Interviewer: What is the target, and where does the binder sit?

Designer: It is a Pseudomonas protein containing a CdiI immunity protein domain. The binder, a nanobody, sits on a patch of loops and helices where aromatic and aliphatic side chains lie among charged ones, mostly acidic. All structures and binding outcomes here are computed predictions, not laboratory measurements.

Interviewer: The target sequence is: MMLKDPFLNVPFDPSLKWFIGVFDVYDREQDLGEELEKYNPNEHADREELIKNYALSLDYLSYRHKYALVEALKCCLSDKDYDFQSLFEIGEGEAASWPRSEWYNLEKPRDFLADVYQFARIIWMEDLQKASLEDPSTW

The starting nanobody is: QVQLVESGGALVQPGGSLRLSCAASGFTFRLYGMRWYRQAPGKEREWVAGMSPFRGATSYEDSVKGRFTISRDDARNTVYLQMNSLKPEDTAVYYCNVVREKEYWGQGTQVTVSS

Backbone model:
């Protein structure tokens, strides 16, 4: 059995980009872009708001999806050489953009994702506990 | 209250084109992915196309790849299905769908491809 993407009929890929996808405002500048430009991601209180109300607002993910994402994030955080800023890099010709200039070169991007991990364990606690009672190899 | 309303279904000849629309309300549309399904007479409802909420990622059922395109207009809270090179086997009621805490469905729009 294979865990599926919630929208696409393909296997679920627990990429860390699920946590930051909401911040891509390409073609959404007048709605989402204007909303998000109010927050400076380098400011502590704003970073917390962005994480709690946007990065983790993933109600279309099942408890199994959330567990897979949290495990992937945990693995990346334990890799001292992992480059967290790379999650925000936009390739040549890629249709993407961020709400403010600070996103293109974040202060302490590893700490940003570490905060995502810490808040996910709190906000998704019931979902993660439910998943912990199962064997992920059966998913 | 989540509502999805499909429109644009019609009778069209083989090889023709149609554009379906699904007007959404009752949720923050721009934050959700959208899906199209279809149900032919006597068959089960089948997934046709899907769109991720982020970065415009899309995928399609094999029989419609290259002929159908899913797109969205966040300012109008609307998702579209452009259907080109239509075939008689595309005849079905087409439904749009959103996944939130559960699945929500529209009432559907009839597409008939016949000479």
């Amino acid at each position: 059995m294979m865990l599926k993407d919630p929208f696409l009929n393909v296997p679920f890929d627990p990429s860390l980009k699920w946590f930051i996808g909401v911040f891509d405002v390409y073609d959404r500048e007048q709605d989402l872009g204007e909303e998000l430009e109010k927050y400076n991601p380098n400011e502590h209180a704003d970073r917390e708001e962005l994480i709690k109300n946007y990065a983790l607002s993933l109600d279309y993910l099942s408890y199994r999806h959330k567990y897979a994402l949290v495990e992937a994030l945990k693995c990346c955080l334990s890799d001292k050489d992992y480059d967290f800023q790379s999650l925000f890099e936009i390739g040549e010709g890629e249709a993407a953009s961020w709400p403010r200039s600070e996103w293109y070169n974040l202060e302490k991007p590893r700490d940003f994702l570490a905060d995502v991990y810490q808040f996910a364990r709190i906000i998704w606690m019931e979902d993660l506990q439910k998943a912990s009672l199962e064997d992920p190899s059966t998913w | 209250q989540v509502q999805l309303v499909e429109s644009g279904g019609a009778l069209v000849q083989p090889g023709g084109s149609l554009r379906l629309s699904c007007a959404a309300s009752g949720f923050t549309f721009r934050l959700y992915g959208m899906r199209w399904y279809r149900q032919a007479p006597g068959k089960e409802r089948e997934w046709v196309a899907g769109m991720s909420p982020f970065r415009g990622a899309t995928s399609y059922e094999d029989s419609v790849k290259g002929r159908f395109t899913i797109s969205r207009d966040d300012a109008r809270n609307t998702v579209y299905l452009q259907m080109n090179s239509l075939k008689p086997e595309d005849t079905a009621v087409y439904y749009c769908n959103v996944v939130r805490e559960k699945e929500y469905w529209g009432q559907g729009t009839q597409v008939t491809v016949s000479s």

Numbering runs sequentially along each chain, not by an antibody scheme. Each variant is compared with the reference, the best design so far. What does Y32R in CDR1 do?

Designer: It is predicted to weaken binding. The tyrosine hydrogen-bonds to target D59 and rests against D59 and Y60. Arginine makes a salt bridge to D59 and still touches Y60, but apparently cannot match the ring's fit.

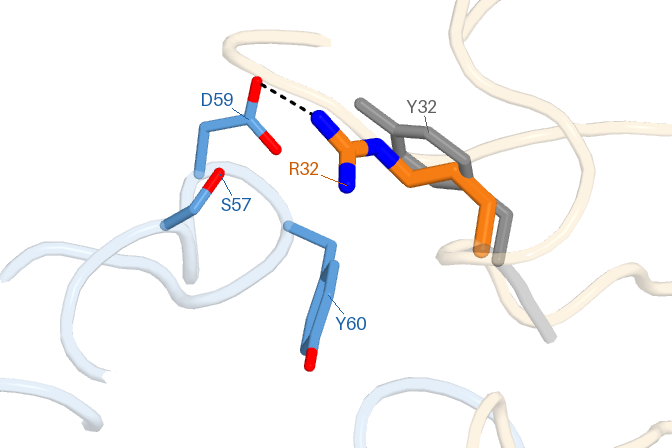
Y32R beside target S57, D59 and Y60, with the old side chain gray, the new one orange and target residues blue. Here and below, any dashes link polar atoms that lie close in one sampled model; the text follows the consensus of the predictions, so the two can differ.

Interviewer: And R100K, in CDR3?

Designer: This replacement is predicted to strengthen binding, and the variant becomes the reference. Arginine only grazes target D59 and Y60, whereas lysine forms a salt bridge with D59. Both are positive, so the gain probably comes from where the charge is placed.

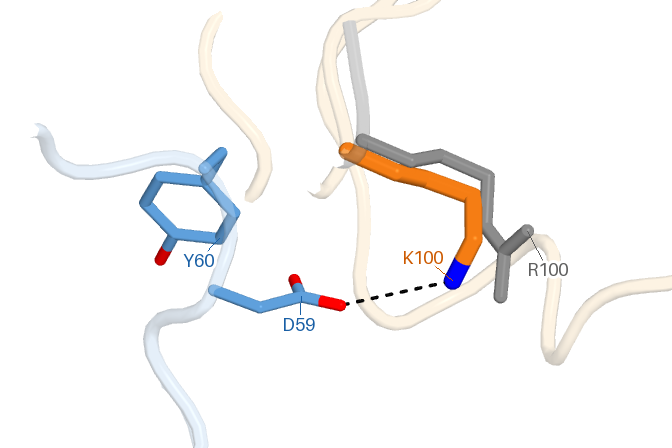
R100K with target D59 and Y60.

Interviewer: What about A57R in CDR2?

Designer: Predicted binding is about the same, so alanine stays. It scarcely reaches target L8, while arginine lies against L8 and pairs with target D5. Elsewhere, target R28 loses both a salt bridge with binder D74 and an unfavorable approach to binder R72, so the effects may cancel.

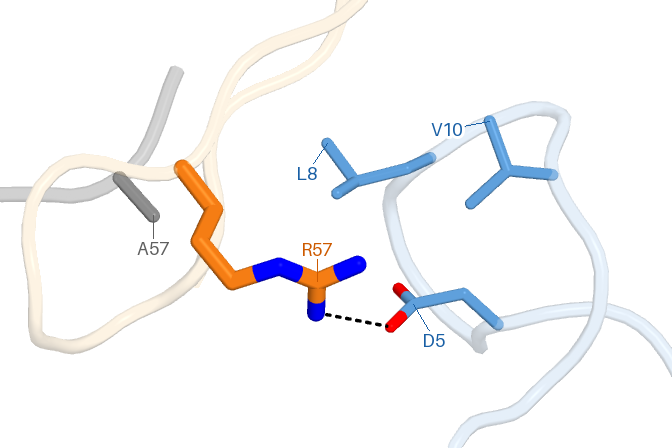
A57R with target D5, L8 and V10.

Interviewer: And its neighbor, T58Y?

Designer: That leaves predicted binding essentially unchanged. Threonine and tyrosine alike only brush target L8, so the larger side chain adds no real contact and is not kept.

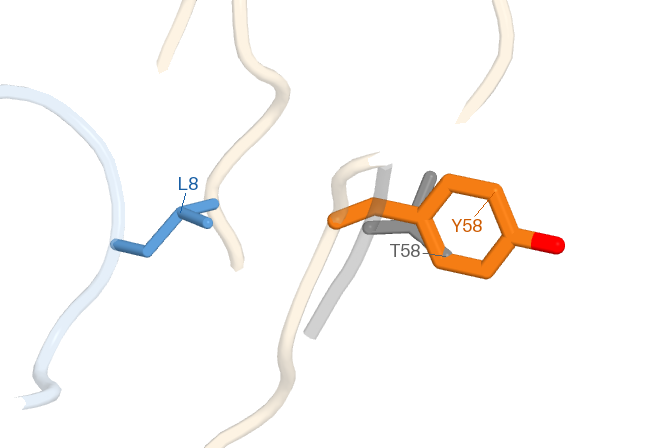
T58Y with target L8.

Interviewer: How does P53I in CDR2 fare?

Designer: It is predicted to strengthen binding and is carried forward. Proline touches target F7, and its backbone hydrogen-bonds to target R28. Isoleucine gives up that bond but nestles among target F7, W18 and Y60. Binder S52 also gains contact with target L8, while binder R30 loses its contacts with target R28, D31 and L32. Filling the aromatic cluster with a hydrophobic side chain seems to outweigh those losses.

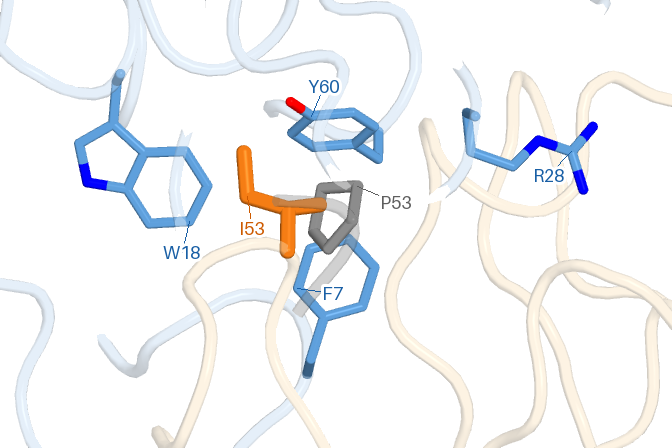
P53I with target F7, W18, R28 and Y60.

Interviewer: What happens with E101G in CDR3?

Designer: Binding is predicted to hold steady, and the reference stands. Glutamate sits near the like charge of target D59. Glycine removes that charge and makes a backbone-to-backbone hydrogen bond with D59, and binder L31 picks up target L32. These contacts look favorable and do not explain the lack of gain.

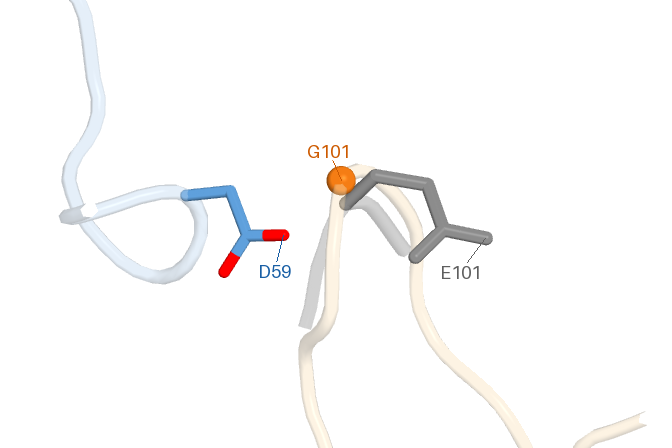
E101G with target D59.

Interviewer: And S52V, in CDR2?

Designer: Valine is predicted to weaken binding greatly. Serine touches target L8, and valine touches both F7 and L8. However, binder I53 loses target F7 and binder Y32 loses its hold on target D59, although binder F54 gains target G21. The branched, nonpolar side chain may make its new contact at the expense of better ones.

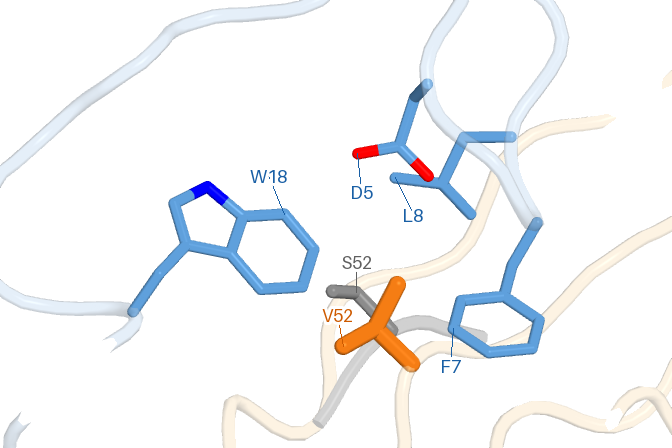
S52V with target D5, F7, L8 and W18.

Interviewer: What does G33R do in CDR1?

Designer: It is predicted to weaken binding sharply. Glycine lies just within reach of target F7. The arginine variant cannot be placed reliably on the target, so there are no new contacts to interpret. There may simply be no room for a long, charged side chain.

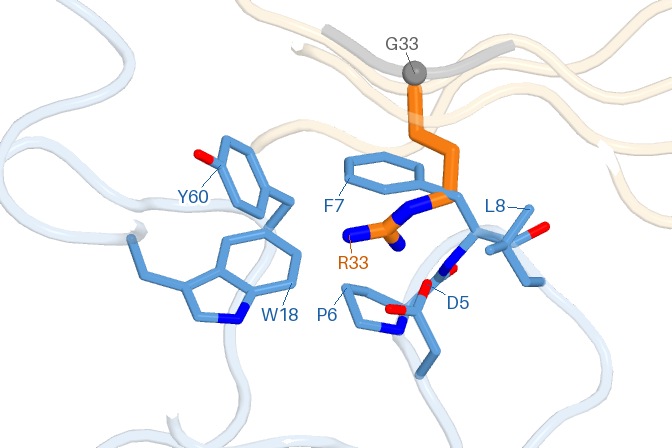
G33R laid onto the earlier design's pose, with target D5, P6, F7, L8, W18 and Y60.

Interviewer: And L31W in the same loop?

Designer: Tryptophan is predicted to strengthen binding, and it joins K100 and I53 in the reference. Leucine rests on target V22. Tryptophan keeps that contact, reaches target L32 and Y54, and hydrogen-bonds to the V22 backbone. Its broad ring and hydrogen-bond donor plausibly suit a hydrophobic patch with an available backbone carbonyl. The gain comes despite binder R35 losing its hydrogen bond to target P6, and binder W47 and I53 losing touch with target L8 and Y60, respectively.

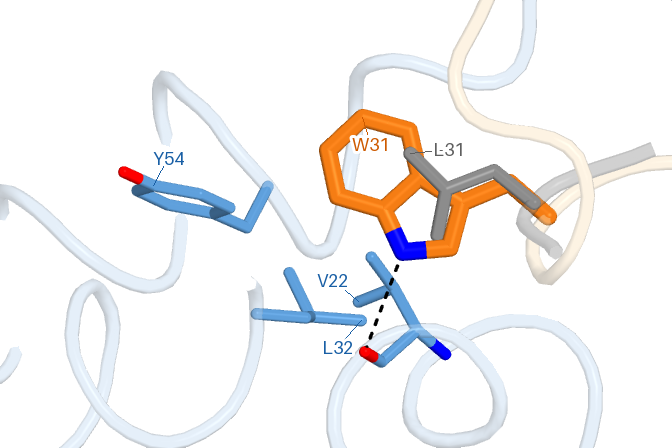
L31W with target V22, L32 and Y54.

Interviewer: Back in CDR2, what about S52N?

Designer: Predicted binding hardly moves, so serine remains. Where serine touches target L8, asparagine also meets F7 and W18 and hydrogen-bonds to D5. A somewhat larger polar residue appears to fit, but its extra contacts bring no clear advantage.

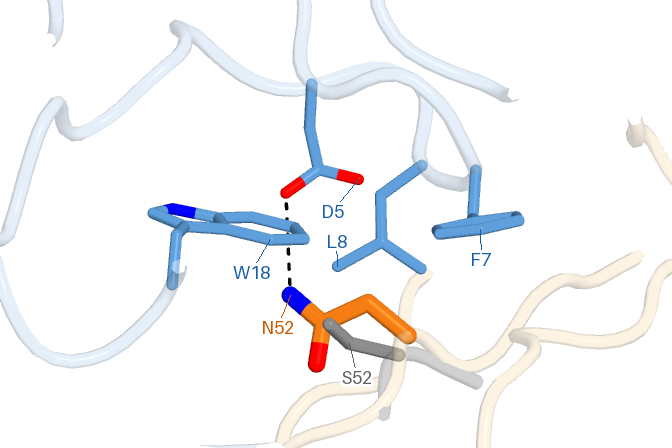
S52N with target D5, F7, L8 and W18.

Interviewer: What follows from K100E?

Designer: Reversing this charge is predicted to weaken binding. Lysine's salt bridge with target D59 gives way to two negative charges side by side. Binder E101 no longer sits close to D59, but that apparently does not compensate.

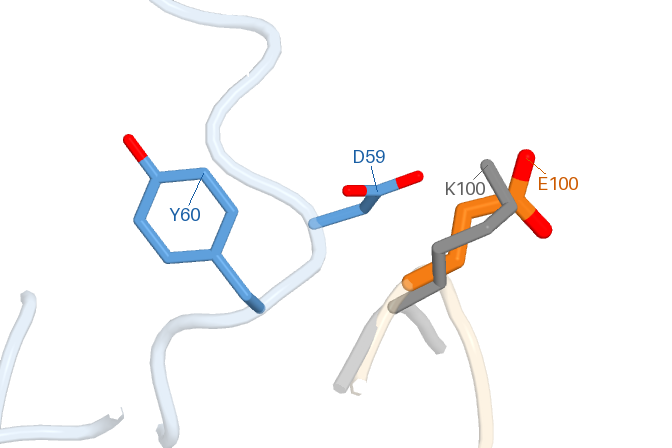
K100E with target D59 and Y60.

Interviewer: And E101H next door?

Designer: The prediction is about level with the reference, which keeps glutamate. Histidine removes the like charge near target D59 but makes little contact with it. Together with the glycine variant, this suggests that the repulsion at binder position 101 costs little.

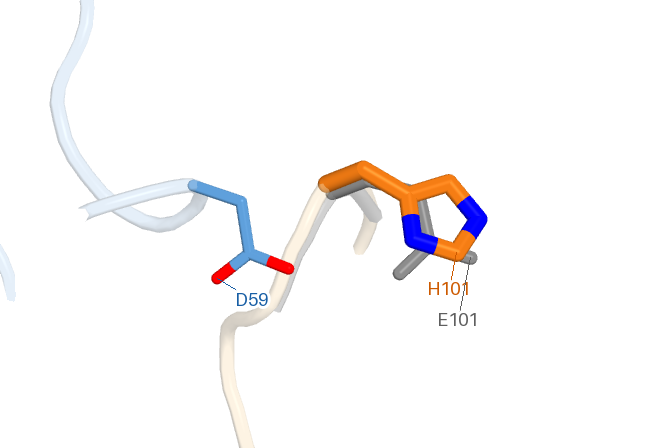
E101H with target D59.

Interviewer: How about R55D in CDR2?

Designer: This variant is predicted to weaken binding severely. Arginine lies against target A95 and hydrogen-bonds to its backbone, while with aspartate no dependable arrangement of the complex emerges. Aspartate is short, its side chain cannot donate that bond, and it brings negative charge to an acidic site. Any of these could contribute.

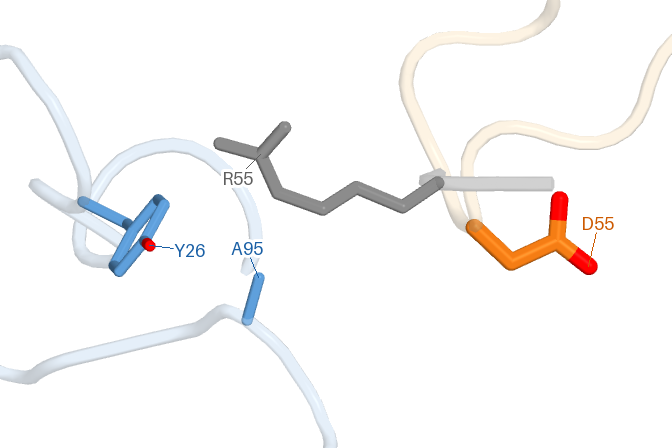
R55D laid onto the earlier design's pose, with target Y26 and A95.

Interviewer: What does Y32D do?

Designer: It is predicted to weaken binding. Tyrosine's hydrogen bond and contact with target D59 disappear, and aspartate only skims target Y60. Binder R30 also loses its contacts with target D24, including a salt bridge, though binder R35 and I53 regain target P6 and Y60. Since replacements of either charge do worse here, the ring and its hydroxyl are probably what matter.

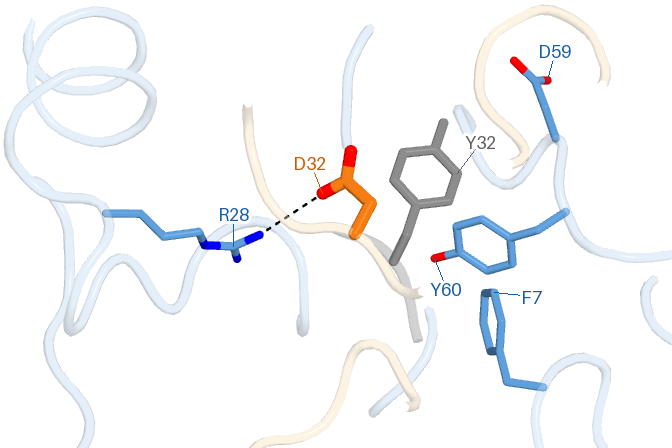
Y32D with target F7, R28, D59 and Y60.

Interviewer: And S52V, now that the reference carries W31?

Designer: Again it is predicted to weaken binding greatly. Serine touches target L8, but this time the valine variant has no trustworthy placement to compare. The tryptophan does not appear to rescue it.

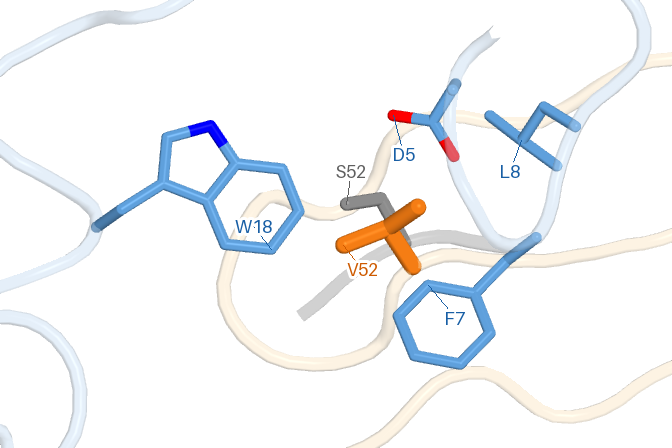
S52V with target D5, F7, L8 and W18.

Interviewer: What about S52F?

Designer: Phenylalanine is also predicted to weaken binding by a wide margin. The modelled complex is too uncertain to show what replaces serine's contact with target L8. Size alone is an unlikely explanation, because asparagine is tolerated and the similarly sized valine is not. The position seems to need a compact, polar side chain, perhaps because target D5 is close.

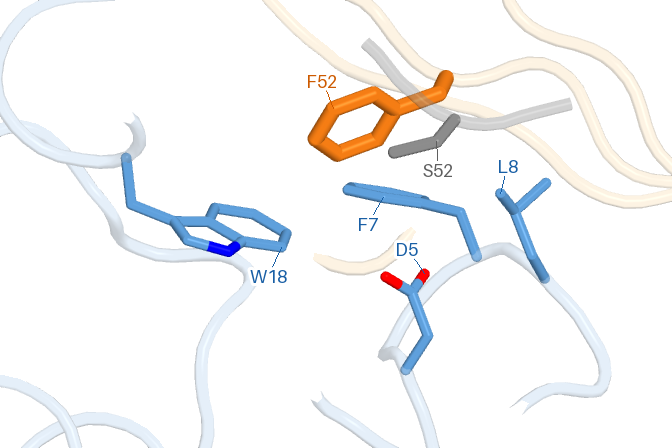
S52F with target D5, F7, L8 and W18.

Interviewer: Which design comes out best overall?

Designer: The one carrying R100K, P53I and L31W. Together they are predicted to strengthen binding greatly over the start, and the interface is modelled with confidence.

Its sequence is: QVQLVESGGALVQPGGSLRLSCAASGFTFRWYGMRWYRQAPGKEREWVAGMSIFRGATSYEDSVKGRFTISRDDARNTVYLQMNSLKPEDTAVYYCNVVKEKEYWGQGTQVTVSS

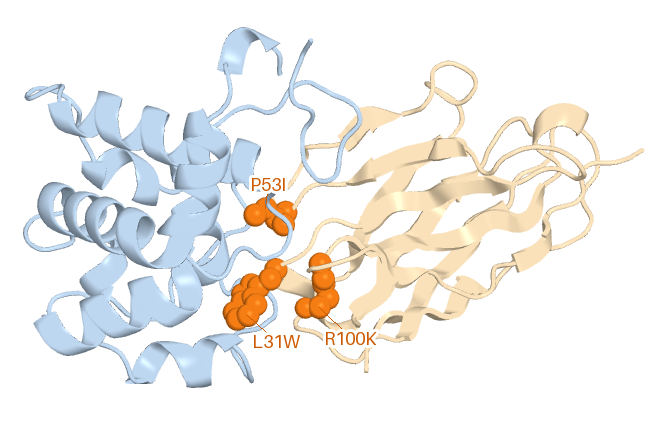
The whole final complex, with the target pale blue, the binder pale orange and the side chains changed by L31W, P53I and R100K as orange spheres.

Interviewer: So what does this target want from a binder?

Designer: The predictions favor hydrophobic coverage of two patches. Binder W31 covers target V22, L32 and Y54, while binder I53, F54 and V99 share the aromatic group of target F7, W18 and Y60.

Around these, they favor well-placed polar contacts. Binder Y32 and K100 offer target D59 a hydrogen bond and a salt bridge, and binder R55 reaches the backbone of target A95. Binder R30 pairs with target D24, although no variant tests R30, F54 or V99 directly.

On the binder, they favor keeping glycine at 33 and a small polar residue at 52, while the replacements tried at 57, 58 and 101 make little difference. They argue against valine or phenylalanine at 52, arginine at 33, trading the tyrosine at 32 for a charge, and acidic side chains at 55 or 100.